# Nanobody variants against prefoldin subunit beta

A tyrosine on a strand of prefoldin subunit beta is the landmark of this site, which also takes in a short loop and two helices. The binder is a nanobody. All structures here are model-generated, and all effects on binding are predicted from them rather than measured.

Target sequence: MAQIPPSLQDLVNRFNQAQAQLQSVLLRKQQYEAELKEVEKALAEIEKLPQDAKIYKSVGNFLIPQTKDAALQELKERKELLELHAKTLTRQESMLREQIDKLRDEINKELGKLRGGAQEAAKGGS

Starting nanobody: EVQLVESGGGVVQPGGSLRLSCAASGFTLSNYRMYWYRQAAGIERELIASINRNGNTYYVDSVKGRFTISRDNSENTMYLQMNSLRAEDTGLYYCAKLPEVGGIITAGEGGGGYWGQGTLVTVSS

Modelled complex:
Amino acid sequence: MAQIPPSLQDLVNRFNQAQAQLQSVLLRKQQYEAELKEVEKALAEIEKLPQDAKIYKSVGNFLIPQTKDAALQELKERKELLELHAKTLTRQESMLREQIDKLRDEINKELGKLRGGAQEAAKGGS
Amino acid sequence: EVQLVESGGGVVQPGGSLRLSCAASGFTLSNYRMYWYRQAAGIERELIASINRNGNTYYVDSVKGRFTISRDNSENTMYLQMNSLRAEDTGLYYCAKLPEVGGIITAGEGGGGYWGQGTLVTVSS
Repeated sequence: MAQIPPSLQDLVNRFNQAQAQLQSVLLRKQQYEAELKEVEKALAEIEKLPQDAKIYKSVGNFLIPQTKDAALQELKERKELLELHAKTLTRQESMLREQIDKLRDEINKELGKLRGGAQEAAKGGS
Repeated sequence: EVQLVESGGGVVQPGGSLRLSCAASGFTLSNYRMYWYRQAAGIERELIASINRNGNTYYVDSVKGRFTISRDNSENTMYLQMNSLRAEDTGLYYCAKLPEVGGIITAGEGGGGYWGQGTLVTVSS
């Protein structure tokens, strides 16, 4: 077969698009996991402080005093949000990997048809 | 590696002036909120001033109007101009790059972050 069938071209385009989407998901997941580690470290450090420790919250240009309990609560809520985002991205990663595997199998089947047809055409033409 | 080096401390009389420097290496100073802290004998470090990425400044009440924080991006250096010095300004002065997570500054007087070794300011009559 001298030409690429439209169906194979479509499969290759979809495979490439799914791979690009997977790379985006993995980058975002890495960013959330990195921030999660920073939040966990911050929680551990704040937990060690005296109850009357001087902690600040950045609000615009100002540094606002915060209690230890308020800072802990805010960071715990942030941690829960980050865990939810990372879990969602893990599910998206799994779905994209499955889609990529299925598209790879279909592409290989279409390539097998082209190779078989090309071998038949060459044998018939000689 | 991140390093901070303070300089410019010394002995001055009340009403005098000093200019402290904080030379940064291993990072671009203007990309982060930077802090000046001081520590008097027998107490924990206290925040006195900060400068954010946009160049906006914050001062605690005890130094407001007397101290000015600034930076020179070409030298990767932050400054603290201290005027009208008082005996209670005596102490070891630190610059710091501190973690900020969700707007919470988590490494102040309790440790963490990157700190210089400090420069001593003595205000004595």

Numbering is sequential along each chain and follows no antibody scheme. Each step mutates the template, the best nanobody so far, and is compared with it.

## Step 1

Q: What does Y58A+T106L, in CDR2 and CDR3, do?

A: The variant is predicted to bind worse. The template's Tyr58 lies against target Phe62 and Leu63, and its Thr106 against target Ala42 and Ile46. The variant has no reliable pose, and this step cannot separate the lost ring from the bulkier leucine.

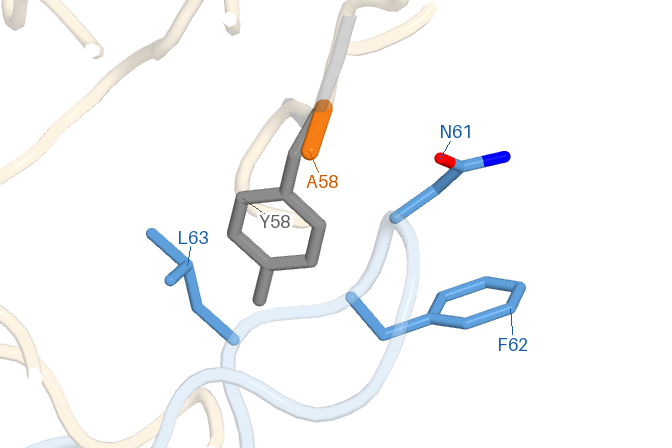
Y58A is overlaid on the template's pose near target Asn61, Phe62 and Leu63, with the old side chain gray, the new one orange and target residues blue. Here and below, any dashes link polar atoms that lie close in one sampled model; the text counts only contacts that most of the models share.

## Step 2

Q: How does V101T+I105T, both in CDR3, fare?

A: Predicted affinity is far lower. Binder Val101 nestles among target Glu38, Val39, Ala42 and Leu75, while binder Ile105 pairs backbone to backbone with target Tyr56. The variant cannot be placed confidently. Hydroxyls may be costly in these surroundings, though neither mutation is tested alone.

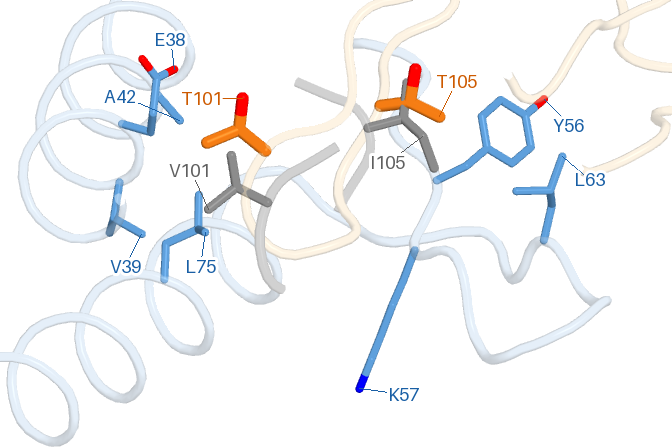
V101T+I105T is shown with target Glu38, Val39, Ala42, Tyr56 and Leu75.

## Step 3

Q: Does I104V, which trims one carbon from CDR3, matter?

A: It is predicted to diminish binding. The template's Ile104 reaches target Lys57 on a strand and Leu75 on a helix. Valine may be too short to span them, although its pose is uncertain.

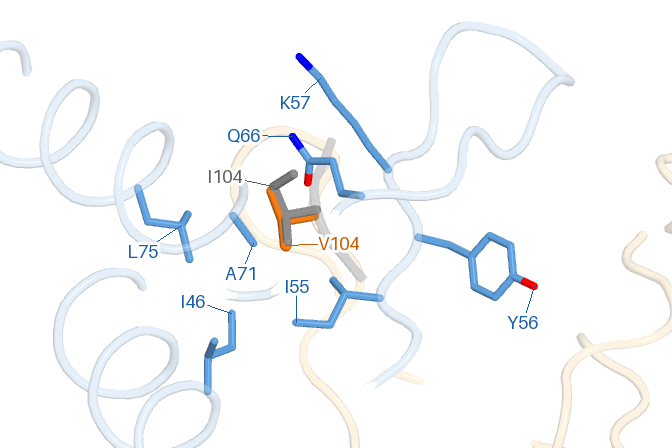
I104V appears among target residues including Lys57, Ala71 and Leu75.

## Step 4

Q: What about Y58A alone?

A: This variant is less likely to bind, by the model. No dependable pose emerges, but alanine probably cannot replace the ring's packing against target Phe62 and Leu63. This mutation hurts by itself, so step 1 says little about T106L.

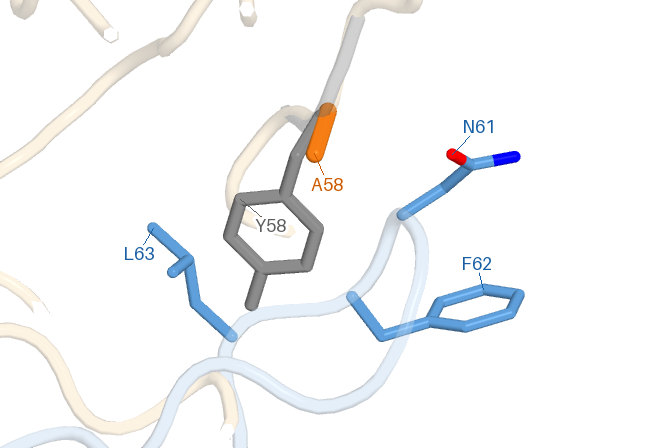
Y58A is overlaid on the template's pose beside target Asn61, Phe62 and Leu63.

## Step 5

Q: What follows from R33G in CDR1?

A: Predicted affinity is lower. Binder Arg33 donates a hydrogen bond to target Ser58. Glycine removes that side chain and may loosen the loop, and the resulting complex is poorly defined.

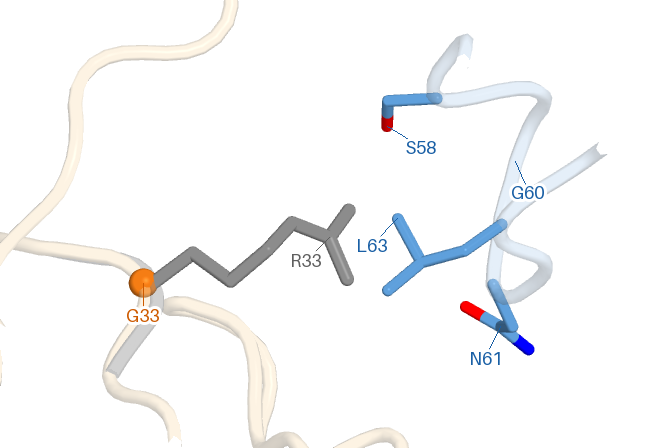
R33G is overlaid on the template's pose near target Ser58, Gly60, Asn61 and Leu63.

## Step 6

Q: How does R33H compare with the template?

A: It is also predicted to bind worse. Histidine can form hydrogen bonds but is shorter than arginine and mostly uncharged. It may fall short of target Ser58, though there is no trustworthy pose to confirm this.

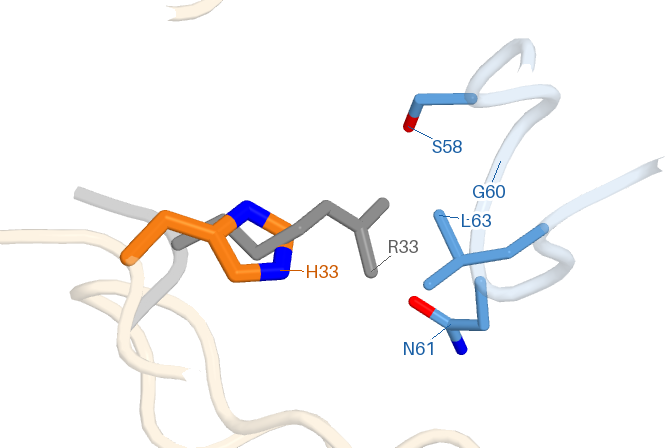
R33H is drawn with target Ser58, Gly60, Asn61 and Leu63.

## Step 7

Q: What is the effect of V101I, which adds one carbon to CDR3?

A: Binding becomes less likely, by the model. Valine fits between two target helices, touching Val39 on one and Leu75 on the other. Isoleucine's placement is unresolved, but the result suggests little spare room.

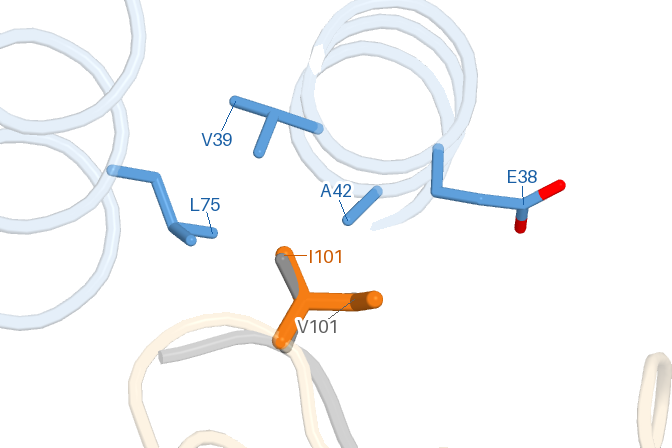
V101I is shown against target Glu38, Val39, Ala42 and Leu75.

## Step 8

Q: And V101L+T106F, which enlarges two CDR3 side chains?

A: The pair is predicted to diminish binding. Both original residues are compact, beta-branched and in contact with target Ala42. Crowding against that helix is plausible, but the pose is uncertain and either mutation could be responsible.

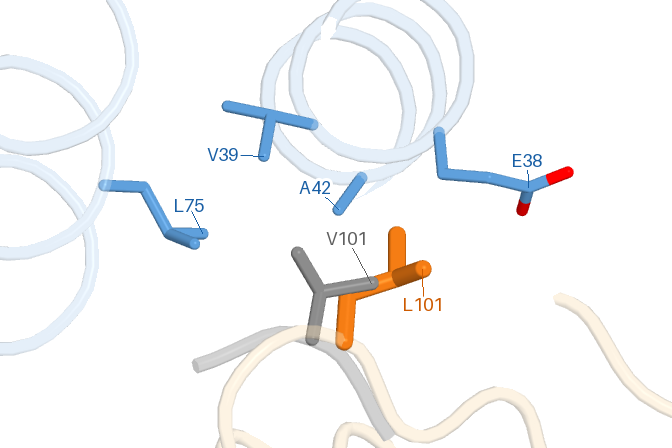
V101L is shown with target Glu38, Val39, Ala42 and Leu75.

## Step 9

Q: What happens with I104E in CDR3?

A: The variant is predicted to bind far worse. Glutamate could in principle pair with target Lys57, but no convincing pose appears. Together with step 3, this suggests that the space beside target Leu75 needs hydrophobic bulk and tolerates a charge poorly.

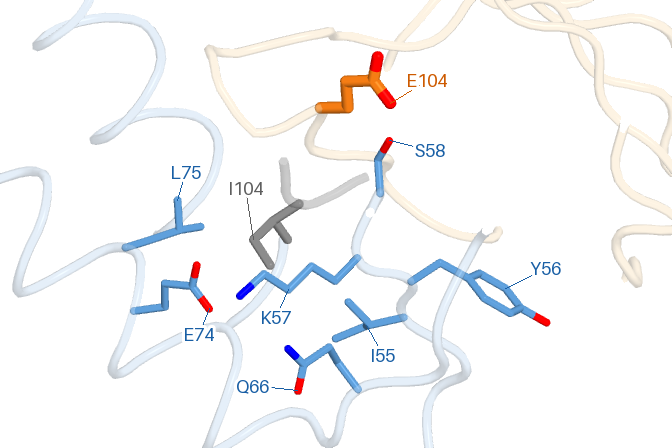
I104E is overlaid on the template's pose near target Lys57, Glu74 and Leu75.

## Step 10

Q: How does N56G in CDR2 fare?

A: It is predicted to boost binding and joins the template. Binder Asn56 rests on target Asn61 and hydrogen-bonds to it, whereas glycine only grazes it. Elsewhere, binder Tyr35 gains contact with target Leu63. The hydrogen bond seems dispensable, and glycine may let the nanobody settle differently.

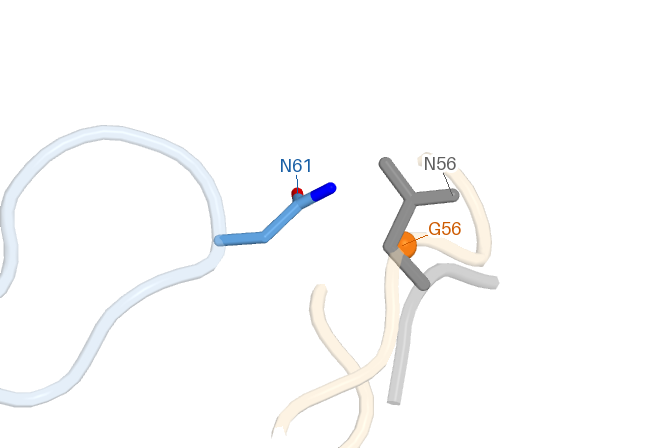
N56G is shown beside target Asn61.

## Step 11

Q: What does R33I do in CDR1?

A: The variant is far less likely to bind, by the model. In the current template, Arg33 leans on target Leu63, yet hydrophobic isoleucine yields no reliable pose. All three replacements suggest that arginine's reach or charged tip matters.

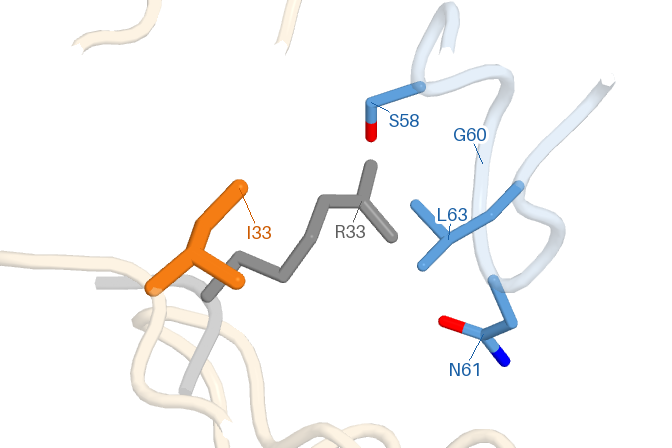
R33I appears with target Ser58, Gly60, Asn61 and Leu63.

## Step 12

Q: What comes of adding a CDR3 side chain with G102L?

A: Predicted affinity is about the same, so the template keeps glycine. Binder Gly102 only brushes target Glu74, while leucine lies against target Leu75 and Arg78. Binder Ile104 trades target Lys57 for Glu74, and binder Ile105 loses its packing with target Ser58. The gains and losses may cancel.

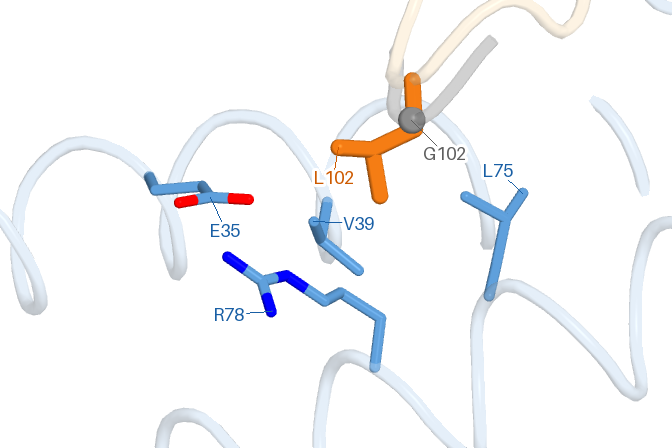
G102L is drawn with target Glu35, Val39, Leu75 and Arg78.

## Step 13

Q: How does E100A in CDR3 affect binding?

A: The variant is predicted to bind worse. Binder Glu100 hydrogen-bonds to target Ser58, while alanine makes no lasting contact. Binder Arg33 also leaves target Leu63 for a hydrogen bond to the backbone of target Asn61, which apparently does not compensate.

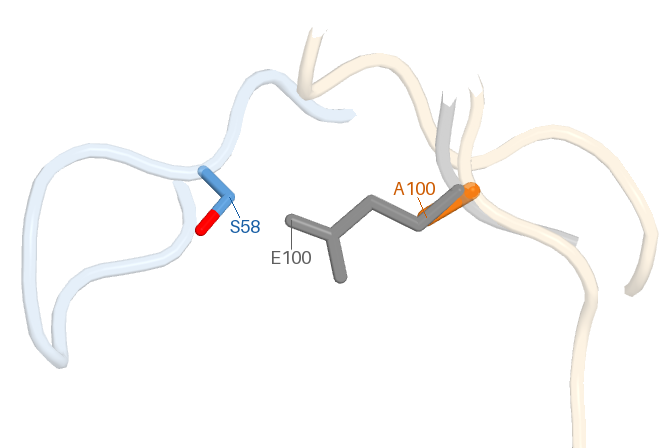
E100A is shown beside target Ser58.

## Step 14

Q: What about G102H in CDR3?

A: Predicted affinity is higher, and the mutation is carried forward. Where glycine makes only glancing contact, histidine presses against target Glu74 and Arg78. Binder Ile105 loses its packing with target Ser58, as in step 12. A polar ring may suit these charged neighbours better than leucine does.

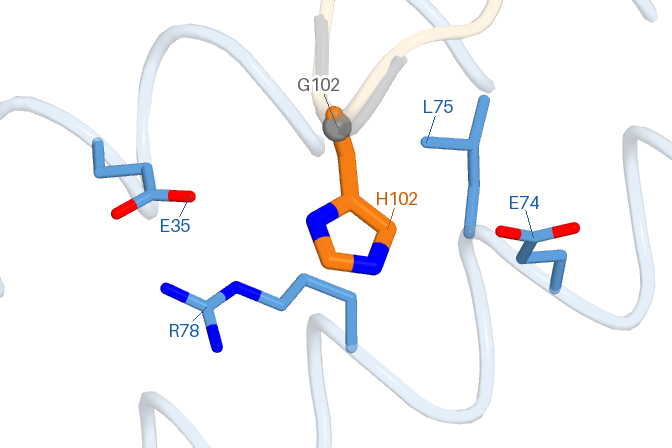
G102H appears with target Glu35, Glu74, Leu75 and Arg78.

## Step 15

Q: What does G56T do in CDR2?

A: Predicted binding is essentially unchanged, and the template stays. Threonine meets target Asn61 more fully than glycine. Binder Thr106 gains packing with target Ala42, and binder Thr106 and Glu109 gain hydrogen bonds to target Glu45. Perhaps offsetting this, binder Tyr35 and Tyr58 lose contact with target Leu63 and Phe62, respectively.

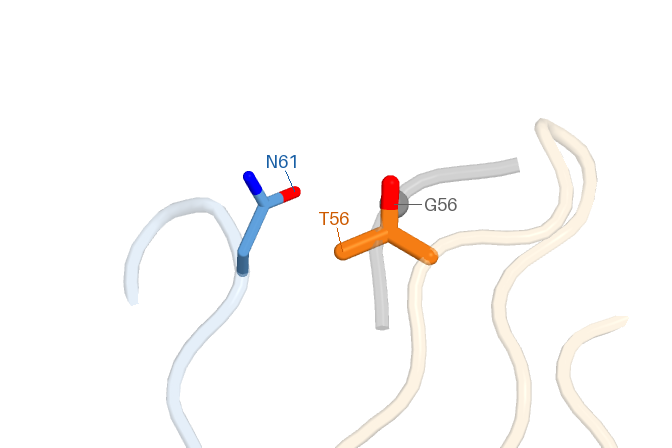
G56T is shown beside target Asn61.

## Step 16

Q: How does G56H+E109K, in CDR2 and CDR3, fare?

A: The variant is predicted to bind better and becomes the template. Unlike glycine, binder His56 both rests on target Asn61 and hydrogen-bonds to it. The old Glu109 has no steady partner, whereas Lys109 lies along target Glu45 and makes a backbone hydrogen bond to it, as does binder Ala107.

Binder Tyr58 shifts from target Phe62 to Tyr56, binder Thr106 gains target Ala42, and binder Tyr35 and Leu47 lose target Leu63. Reversing the charge near target Glu45 may help CDR3 approach, but neither mutation can be credited alone.

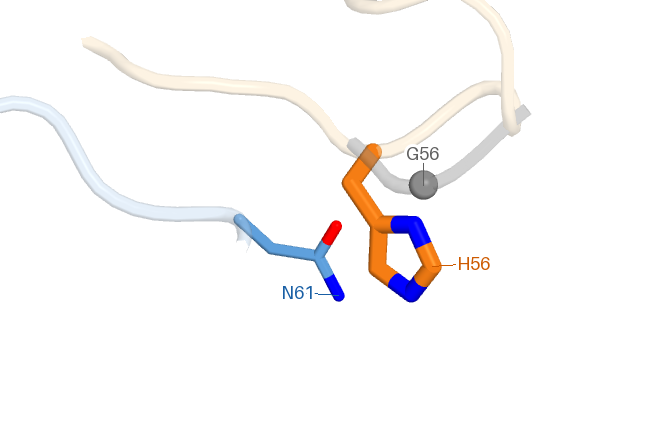
G56H is shown beside target Asn61.

## The best design and what the target wants

The step 16 variant, N56H+G102H+E109K relative to the start, ranks best. It is predicted to bind far better than the starting nanobody, with moderate confidence in the modelled interface.

Final nanobody: EVQLVESGGGVVQPGGSLRLSCAASGFTLSNYRMYWYRQAAGIERELIASINRNGHTYYVDSVKGRFTISRDNSENTMYLQMNSLRAEDTGLYYCAKLPEVHGIITAGKGGGGYWGQGTLVTVSS

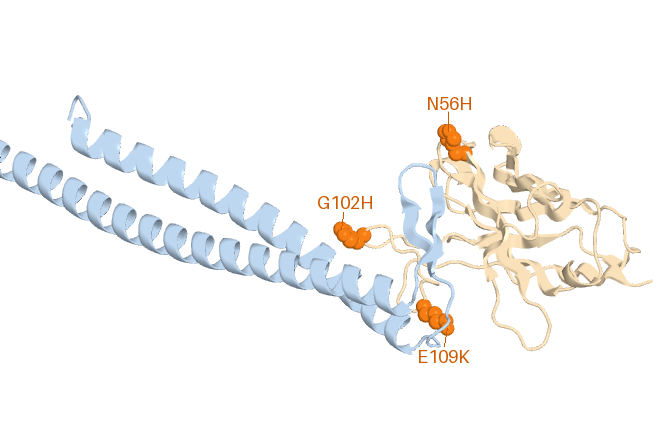
The whole complex shows the target in pale blue and the binder in pale orange, with side chains that differ from the start as orange spheres.

The predictions favor a CDR3 that pairs with the target's strand, through backbone hydrogen bonds from binder Gly103 and Ile105 to target Ser58 and Tyr56. Facing the helices, they favor a compact valine at binder position 101, hydrophobic isoleucine at 104 and histidine at 102, beside target Glu74 and Arg78. Support for the binder's small Thr106 and positive Lys109 comes only from paired mutations.

Toward the target's loop, they favor the binder's long Arg33 and aromatic Tyr58, both against target Leu63. Binder Glu100 is preferred to alanine, although it is not among the final contacts. Binder position 56 is more permissive, accepting glycine, threonine or, alongside Lys109, histidine.

The predictions argue against replacing Arg33, stripping the ring from Tyr58, enlarging Val101, shortening Ile104 or making it acidic, and putting threonine at both 101 and 105 of the binder.